Client: My target is the alginate biosynthesis protein AlgF: MALINYTQAVIPQTLPAGDFLAYTVPANTVAQVRASTFYNKSAAPITLKVSVVPSGAKLGAQHQVAQKNIPATSSYLNPEIINHVLKAGDKLYINGEGLNAYISVMEQVT

My starting nanobody is: QVQLQESGGGLVQPGGSLRLSCAASGFTDNDGDMAWVRQAPGEGREWVSDIDASGSDTYYADSVKGRFTIARDNVKNTLYLLMDSLKSDDTAVYYCARQYHDPEYGYNHFYWGQGTQVTVSS

A model of the two together, with the target as the first chain:
Amino acid sequence: MALINYTQAVIPQTLPAGDFLAYTVPANTVAQVRASTFYNKSAAPITLKVSVVPSGAKLGAQHQVAQKNIPATSSYLNPEIINHVLKAGDKLYINGEGLNAYISVMEQVT
Amino acid sequence: QVQLQESGGGLVQPGGSLRLSCAASGFTDNDGDMAWVRQAPGEGREWVSDIDASGSDTYYADSVKGRFTIARDNVKNTLYLLMDSLKSDDTAVYYCARQYHDPEYGYNHFYWGQGTQVTVSS
């Protein structure tokens, strides 16, 4: 019988500079992204980049699945990642210094 | 209680090398990612490098790629950052971070150390 857990892959937080390792899928687990929100609280646009990196791979340009210039005081859902499946050891990297981020996943133990 | 204790910072000349260490204790899981994050004066935090629980999946920011090496010793519960070819732009407080995965809640949360100062003589 599979165990299903709805959890916060990224608890609400302000992103640091650089490619932030936001989430790694646990061992023996398949995850699905259920919701995401990015909020730009600053006075200037911020560019969001999101990458999904398979287990064992090095982050490269081929892994970027989203890019969005988010205007000042504006929110973005990032629908490009919602409902996507991540396998054990897969990683979510987020680049967007200063954005507030919040991401929910469903995890199923296999 | 969990604890991260960084060491190995100091003053070096440009082109020099340092090895940072981070001793982890009190973590009851064995699958947490670890990372180095730095904060230069007047700047926000910058994600520098990370390494997965196995020690085989590594990441480096472009600003340090080819100069810094991350490694972990899971027997000693210690994270390392070998820094070569140091530049003035590398001057910062370097923080160790470790993911702590609570099996009951399943959350992805990094705990931070107090930091160690690295100053490249500029």

How does it sit on the target?

Consultant: All the structures and outcomes here are computed predictions, not measurements. Numbering runs sequentially along each chain, without an antibody scheme.

The binder's framework residues Arg45 and Trp47 form backbone hydrogen bonds with target Ala17, and Trp47 lies against target Asp19, Phe20 and Leu21. CDR1 meets target Leu21 and Thr24, while CDR2 covers the area around target Lys58 and Tyr93. CDR3 reaches target Thr7, Ile11, Tyr23 and Pro26. Each mutant is compared with the parent sequence, meaning the best design so far.

Client: In CDR1, Asp33 rests against target Leu21 and hydrogen-bonds to Thr24. Assuming the Asp33Ile mutant were built, would it beat the parent sequence at binding?

Consultant: Probably not; it is predicted to fall far short, with no reliable binding arrangement. Isoleucine might suit target Leu21, but its side chain cannot hydrogen-bond to Thr24, which may explain the loss.

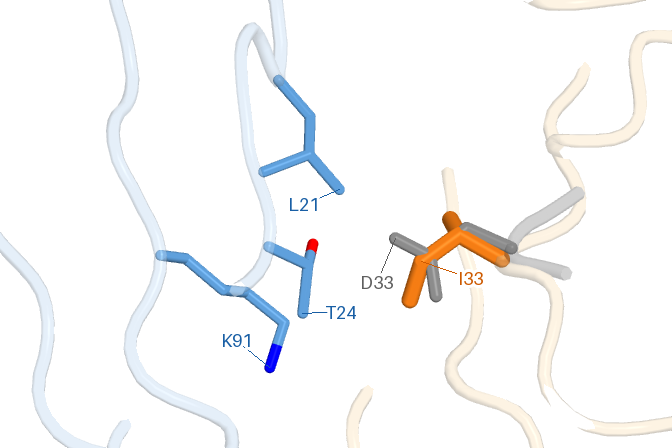
Binder Asp33Ile is shown with the old side chain gray, the new one orange, and target Leu21, Thr24 and Lys91 blue. Here and below, any dashes link polar atoms that lie close in one sampled model; the text counts only contacts that most of the models share.

Client: Ser56 in CDR2 only grazes target Lys58. Any binding benefit from Ser56Asn?

Consultant: No predicted benefit, and no harm. Asparagine also just brushes that lysine, suggesting a peripheral position. Binder Asn108 gains a hydrogen bond to the backbone of target Ala9, but the parent sequence stays.

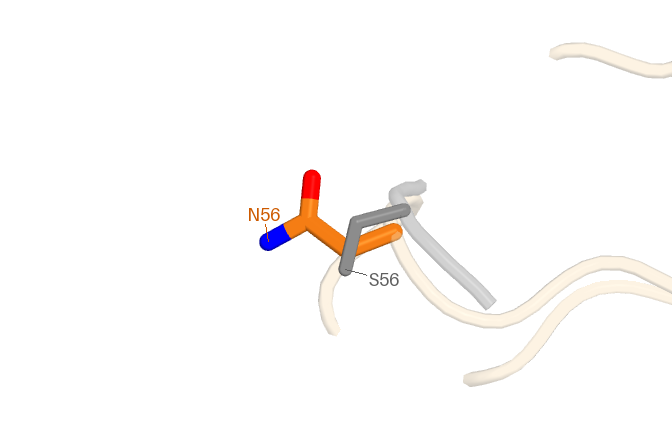
Binder Ser56Asn is shown with no target residue near enough to draw.

Client: In CDR3, the backbone of Gly106 hydrogen-bonds to target Thr7. How does Gly106Asn stack up against the parent sequence?

Consultant: Ahead of it in predicted binding, so Asn106 is carried forward. It keeps that bond and adds hydrogen bonds to target Asn5 and the backbone of Tyr6. Binder Tyr107 and Phe110 settle against target Ile11 and Phe20 respectively, while binder Asn108 loses its packing against target Tyr23. Asparagine is polar and less flexible than glycine, so it may steady the loop along this target strand.

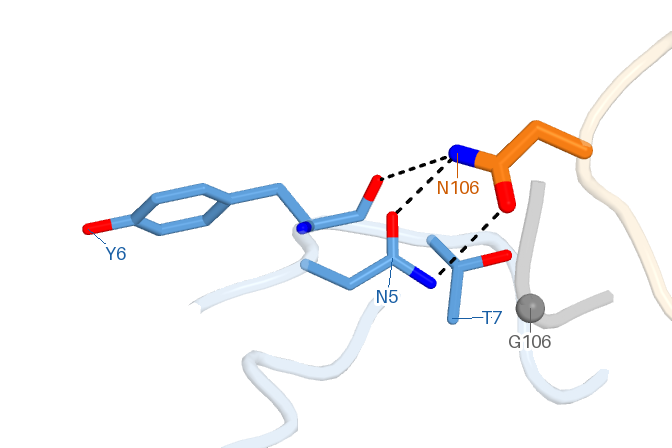
Binder Gly106Asn is shown by target Asn5, Tyr6 and Thr7, with the old binder laid onto the new pose.

Client: Asn108 in CDR3 now lightly contacts target Gln8, Ala9, Ile11 and Tyr23. I need a binder at least as good as the parent sequence. Does Asn108Phe clear that bar?

Consultant: No, it falls far short in the prediction, and no convincing complex emerges. Light contact with several neighbours may mean a confined space, too small for a phenyl ring.

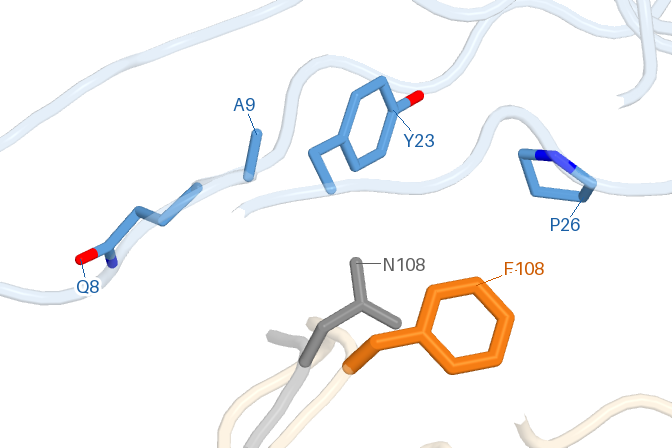
Binder Asn108Phe is laid onto the earlier design's pose, beside target Gln8, Ala9, Tyr23 and Pro26.

Client: Asp31 in CDR1 skims target Pro26 and Ala27. Is Asp31Ser a stronger or weaker binder than the parent sequence?

Consultant: Neither; it is predicted to be about on par and is not kept. Serine makes no consistent target contact, so the aspartate probably contributes little.

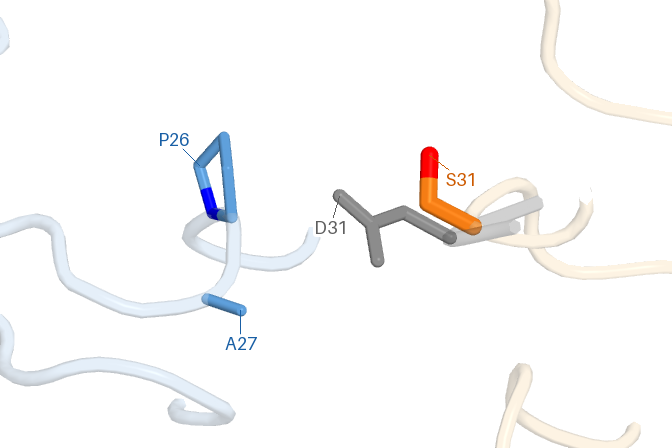
Binder Asp31Ser is shown with target Pro26 and Ala27.

Client: Phe110 in CDR3 lies against target Phe20. If Phe110Gln were built, would it beat the parent sequence?

Consultant: Probably not; its computed binding is far worse, and its placement is uncertain. A polar amide is likely a poor substitute for contact between two aromatic rings.

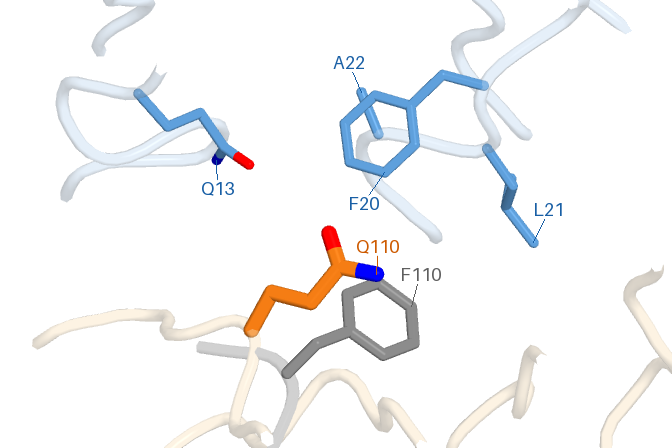
Binder Phe110Gln is shown with target Gln13, Phe20, Leu21 and Ala22.

Client: Any benefit from Phe110Thr, at that same contact with target Phe20?

Consultant: None. It's a large predicted liability, again without a dependable pose. Threonine is probably too short and polar to cover the surface the ring covers.

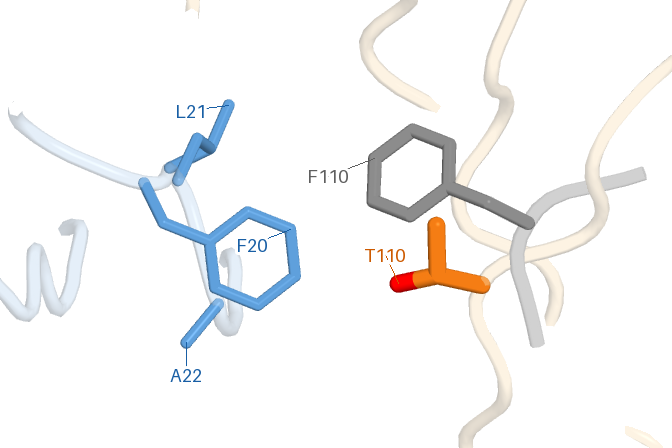
Binder Phe110Thr is shown with target Phe20, Leu21 and Ala22.

Client: Tyr59 in CDR2 hydrogen-bonds to target Asp19 and nestles against Asp19, Leu59 and Tyr93. How does Tyr59Leu compare with the parent sequence?

Consultant: Far behind it in predicted binding, with no trustworthy arrangement to inspect. Leucine gives up both the ring and the hydroxyl, so this mutant cannot say which matters.

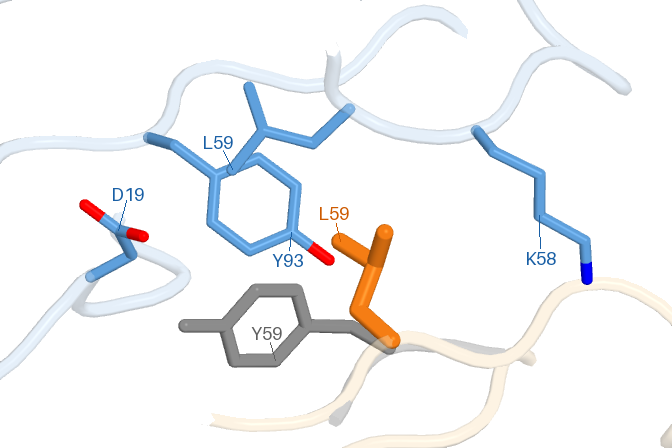
Binder Tyr59Leu is laid onto the earlier design's pose, beside target Asp19, Lys58, Leu59 and Tyr93.

Client: Tyr107 in CDR3 leans on target Ile11. Does Tyr107Gln meet my bar of at least matching the parent sequence?

Consultant: Yes, and it is predicted to surpass it, so Gln107 joins Asn106. Glutamine keeps contact with target Ile11 and adds packing and a hydrogen bond with Gln8. Binder Asn106 trades its bonds to target Asn5, Tyr6 and Thr7 for a backbone-to-backbone bond with Gln8. The slimmer, polar side chain seems to let the loop fit this strand better.

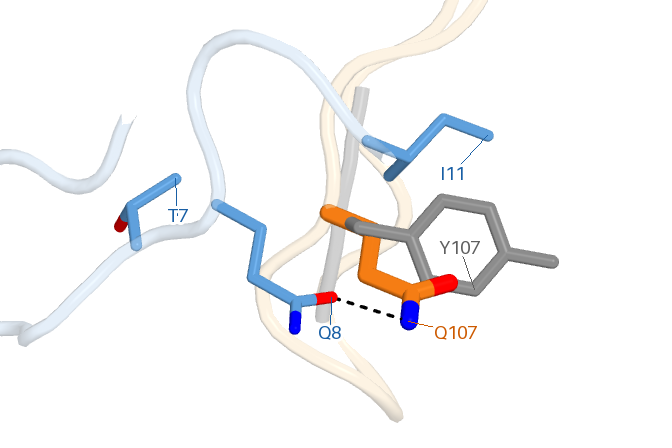
Binder Tyr107Gln is shown with target Thr7, Gln8 and Ile11.

Client: Back to binder Tyr59, with its ring packing and its bond to target Asp19. Is Tyr59Phe stronger or weaker than the parent sequence?

Consultant: Much weaker, as modelled. The ring still sits against target Asp19, Leu59 and Tyr93, and the backbone of binder Thr58 gains a bond to target Lys58, but the hydrogen bond to Asp19 is gone. Since only the hydroxyl is removed, that bond is probably important, which fits the leucine result too.

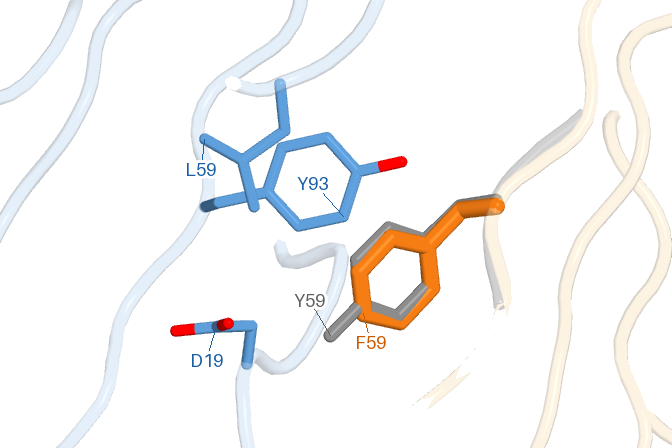
Binder Tyr59Phe is shown with target Asp19, Leu59 and Tyr93.

Client: Asp50 in CDR2 contacts target Leu21 and Tyr93, hydrogen-bonding to the latter. Would Asp50Leu, if built, beat the parent sequence?

Consultant: Probably not; it is expected to fall far short and cannot be placed reliably. Leucine is similar in size, but would likely leave the hydroxyl of target Tyr93 without its partner.

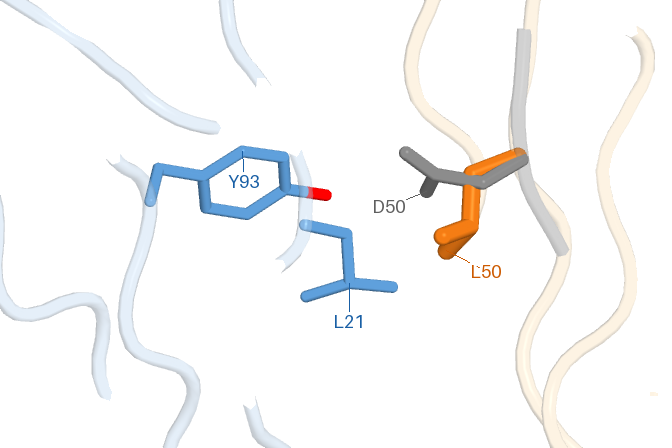
Binder Asp50Leu is laid onto the earlier design's pose, beside target Leu21 and Tyr93.

Client: His101 in CDR3 now only brushes target Thr7 and Glu107. Any binding benefit from His101Glu?

Consultant: None. It's a severe liability in the prediction, which yields no clear binding mode. Repulsion from target Glu107 is plausible, though such faint contacts don't establish the cause.

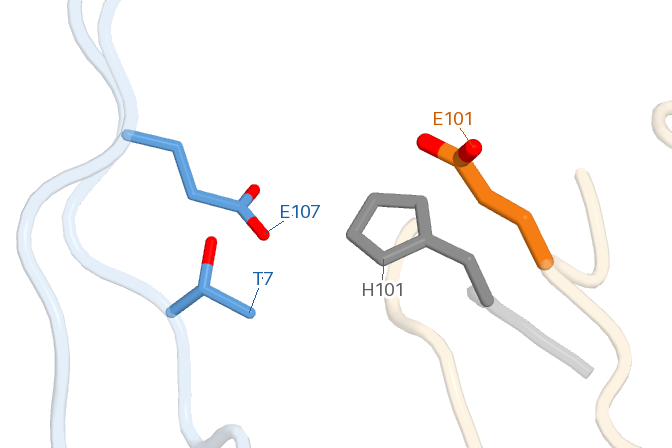
Binder His101Glu is laid onto the earlier design's pose, beside target Thr7 and Glu107.

Client: Thr58 in CDR2 makes slight contact with target Lys58. How does Thr58Asp stack up against the parent sequence?

Consultant: Roughly level in computed binding, so it is not adopted. Aspartate forms a salt bridge with that lysine, and binder Asn108 gains a bond to the backbone of target Ala9. The charge pair may only repay the cost of displacing water.

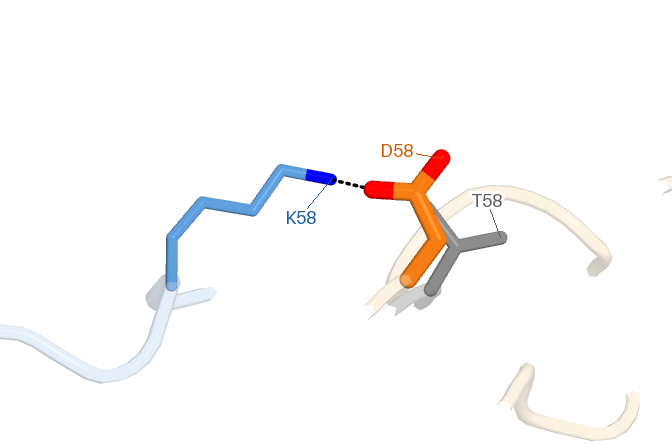
Binder Thr58Asp is shown with target Lys58.

Client: Phe110Ile replaces the binder ring that meets target Phe20. Is that mutant at least as good as the parent sequence?

Consultant: No, it is predicted to fall far short, with no credible complex. Alongside glutamine and threonine, this suggests that hydrophobicity alone is insufficient and that the ring's size or flat shape matters.

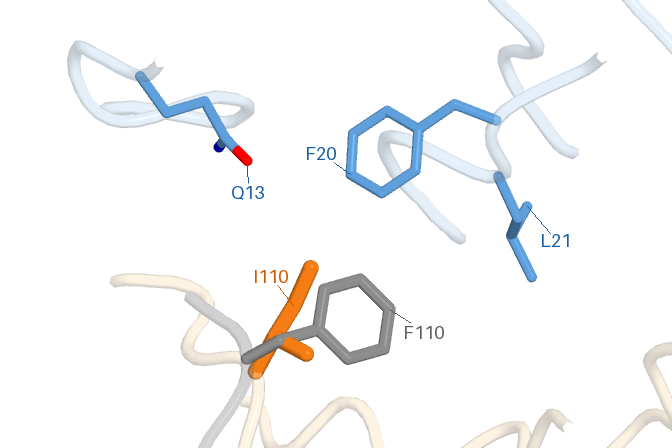
Binder Phe110Ile is shown with target Gln13, Phe20 and Leu21.

Client: Binder Asn106 now pairs its backbone with that of target Gln8. Is the reversion Asn106Gly stronger or weaker than the parent sequence?

Consultant: Far weaker, by prediction. Glycine's backbone bonds to target Thr7 instead, and target Gln8 also loses its packing with binder Gln107 and its backbone bond with binder Asn108. Asparagine wins in both directions, probably because it helps hold the loop's shape.

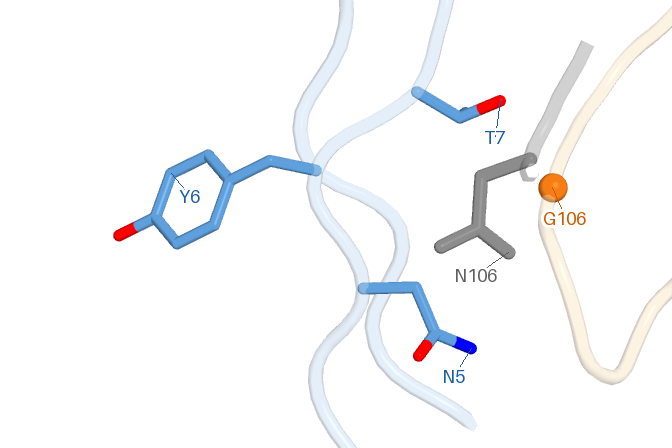
Binder Asn106Gly is shown with target Asn5, Tyr6 and Thr7.

Client: Pro103 in CDR3 has no lasting contact with the target. Assuming Pro103Tyr were built, would it beat the parent sequence?

Consultant: Most likely, yes; predicted binding improves, and Tyr103 is kept. The tyrosine only grazes target Asn5 and Pro26. However, binder His101 now rests against target Pro26, and binder Asn108 hydrogen-bonds to the backbones of target Ala9 and Ala22. The benefit may be indirect, with the removal of proline's constraint letting its neighbours settle.

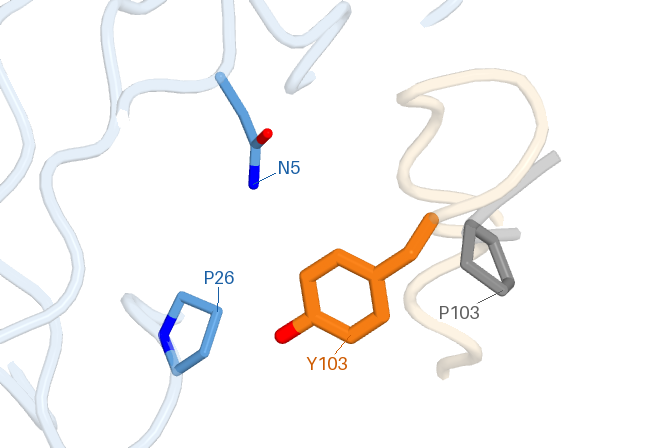
Binder Pro103Tyr is shown with target Asn5 and Pro26.

Client: Asp57 in CDR2 lies against target Gly56, hydrogen-bonds to its backbone and forms a salt bridge with target Lys91. Any binding benefit from Asp57Ile?

Consultant: Yes, a predicted benefit, and Ile57 enters the parent sequence. It gives up both polar interactions and fits against target Gly56 and Lys58. Binder Thr58 loses a hydrogen bond to that lysine, while binder Gln99 gains bonds to the backbone and side chain of target Thr24. Nonpolar packing may suit this target loop better than charge, although the changes elsewhere could also contribute.

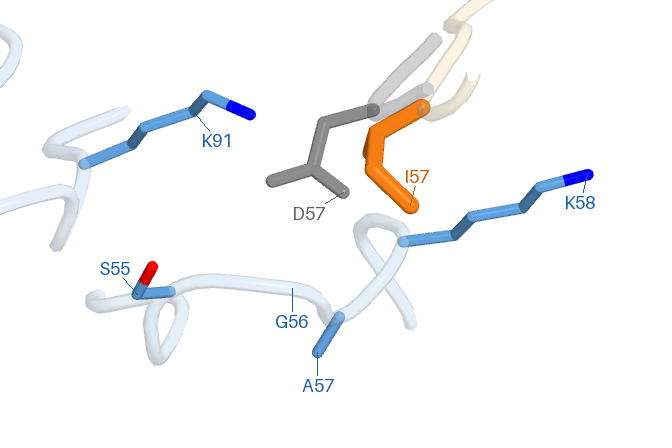
Binder Asp57Ile is shown with target Ser55, Gly56, Ala57, Lys58 and Lys91.

Client: With binder Ile57 against target Gly56 and Lys58, how does Ile57Tyr compare with the parent sequence?

Consultant: Behind it in predicted binding, so isoleucine stays. Tyrosine keeps the packing with target Gly56 but not Lys58, suggesting that a compact, branched side chain fits better than a long ring.

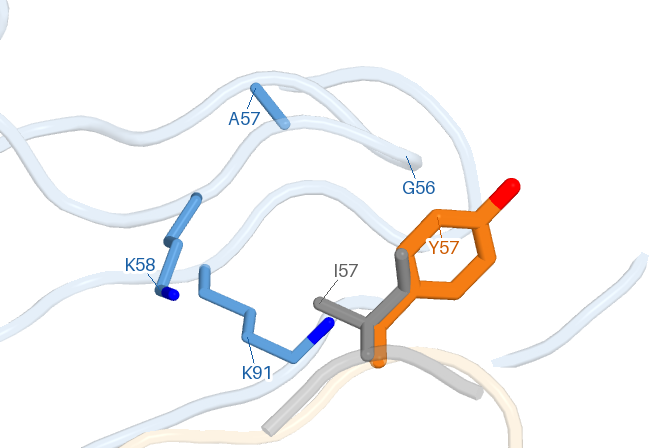
Binder Ile57Tyr is shown with target Gly56, Ala57, Lys58 and Lys91.

Client: Which design ranks highest overall?

Consultant: Asp57Ile + Pro103Tyr + Gly106Asn + Tyr107Gln. Its interface is confidently modelled, and it is predicted to bind far better than the start. Its sequence is: QVQLQESGGGLVQPGGSLRLSCAASGFTDNDGDMAWVRQAPGEGREWVSDIDASGSITYYADSVKGRFTIARDNVKNTLYLLMDSLKSDDTAVYYCARQYHDYEYNQNHFYWGQGTQVTVSS

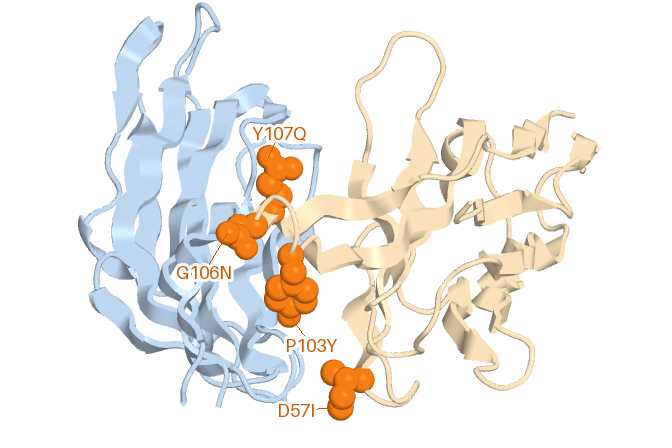
The whole final complex is shown with the target pale blue, the binder pale orange, and side chains that differ from the start as orange spheres.

Client: So what does this target want from a binder?

Consultant: The predictions favor a hydrophobic patch flanked by specific hydrogen bonds. Binder Arg45 to Trp47 hold target Ala17, with the tryptophan covering Asp19 to Leu21. Around them, keep binder Asp33 for target Thr24, binder Asp50 for target Tyr93, and the hydroxyl of binder Tyr59 for target Asp19. At binder position 57, compact, nonpolar isoleucine is favored over aspartate or tyrosine.

In CDR3, they favor the amides Asn106, Gln107 and Asn108 along the strand around target Gln8, with binder Gln99 and His101 bonding to target Thr24, and tyrosine over proline at 103. Binder Phe110 is also worth keeping: it is not among the final model's main contacts, yet every replacement tried there fares far worse.

On the binder, the predictions argue against swapping Asp33, Asp50 or Tyr59 for nonpolar residues, and against glycine at 106, a bulky ring at 108 or glutamate at 101. The polar replacements tried at 31, 56 and 58 make little predicted difference, even when one adds a salt bridge.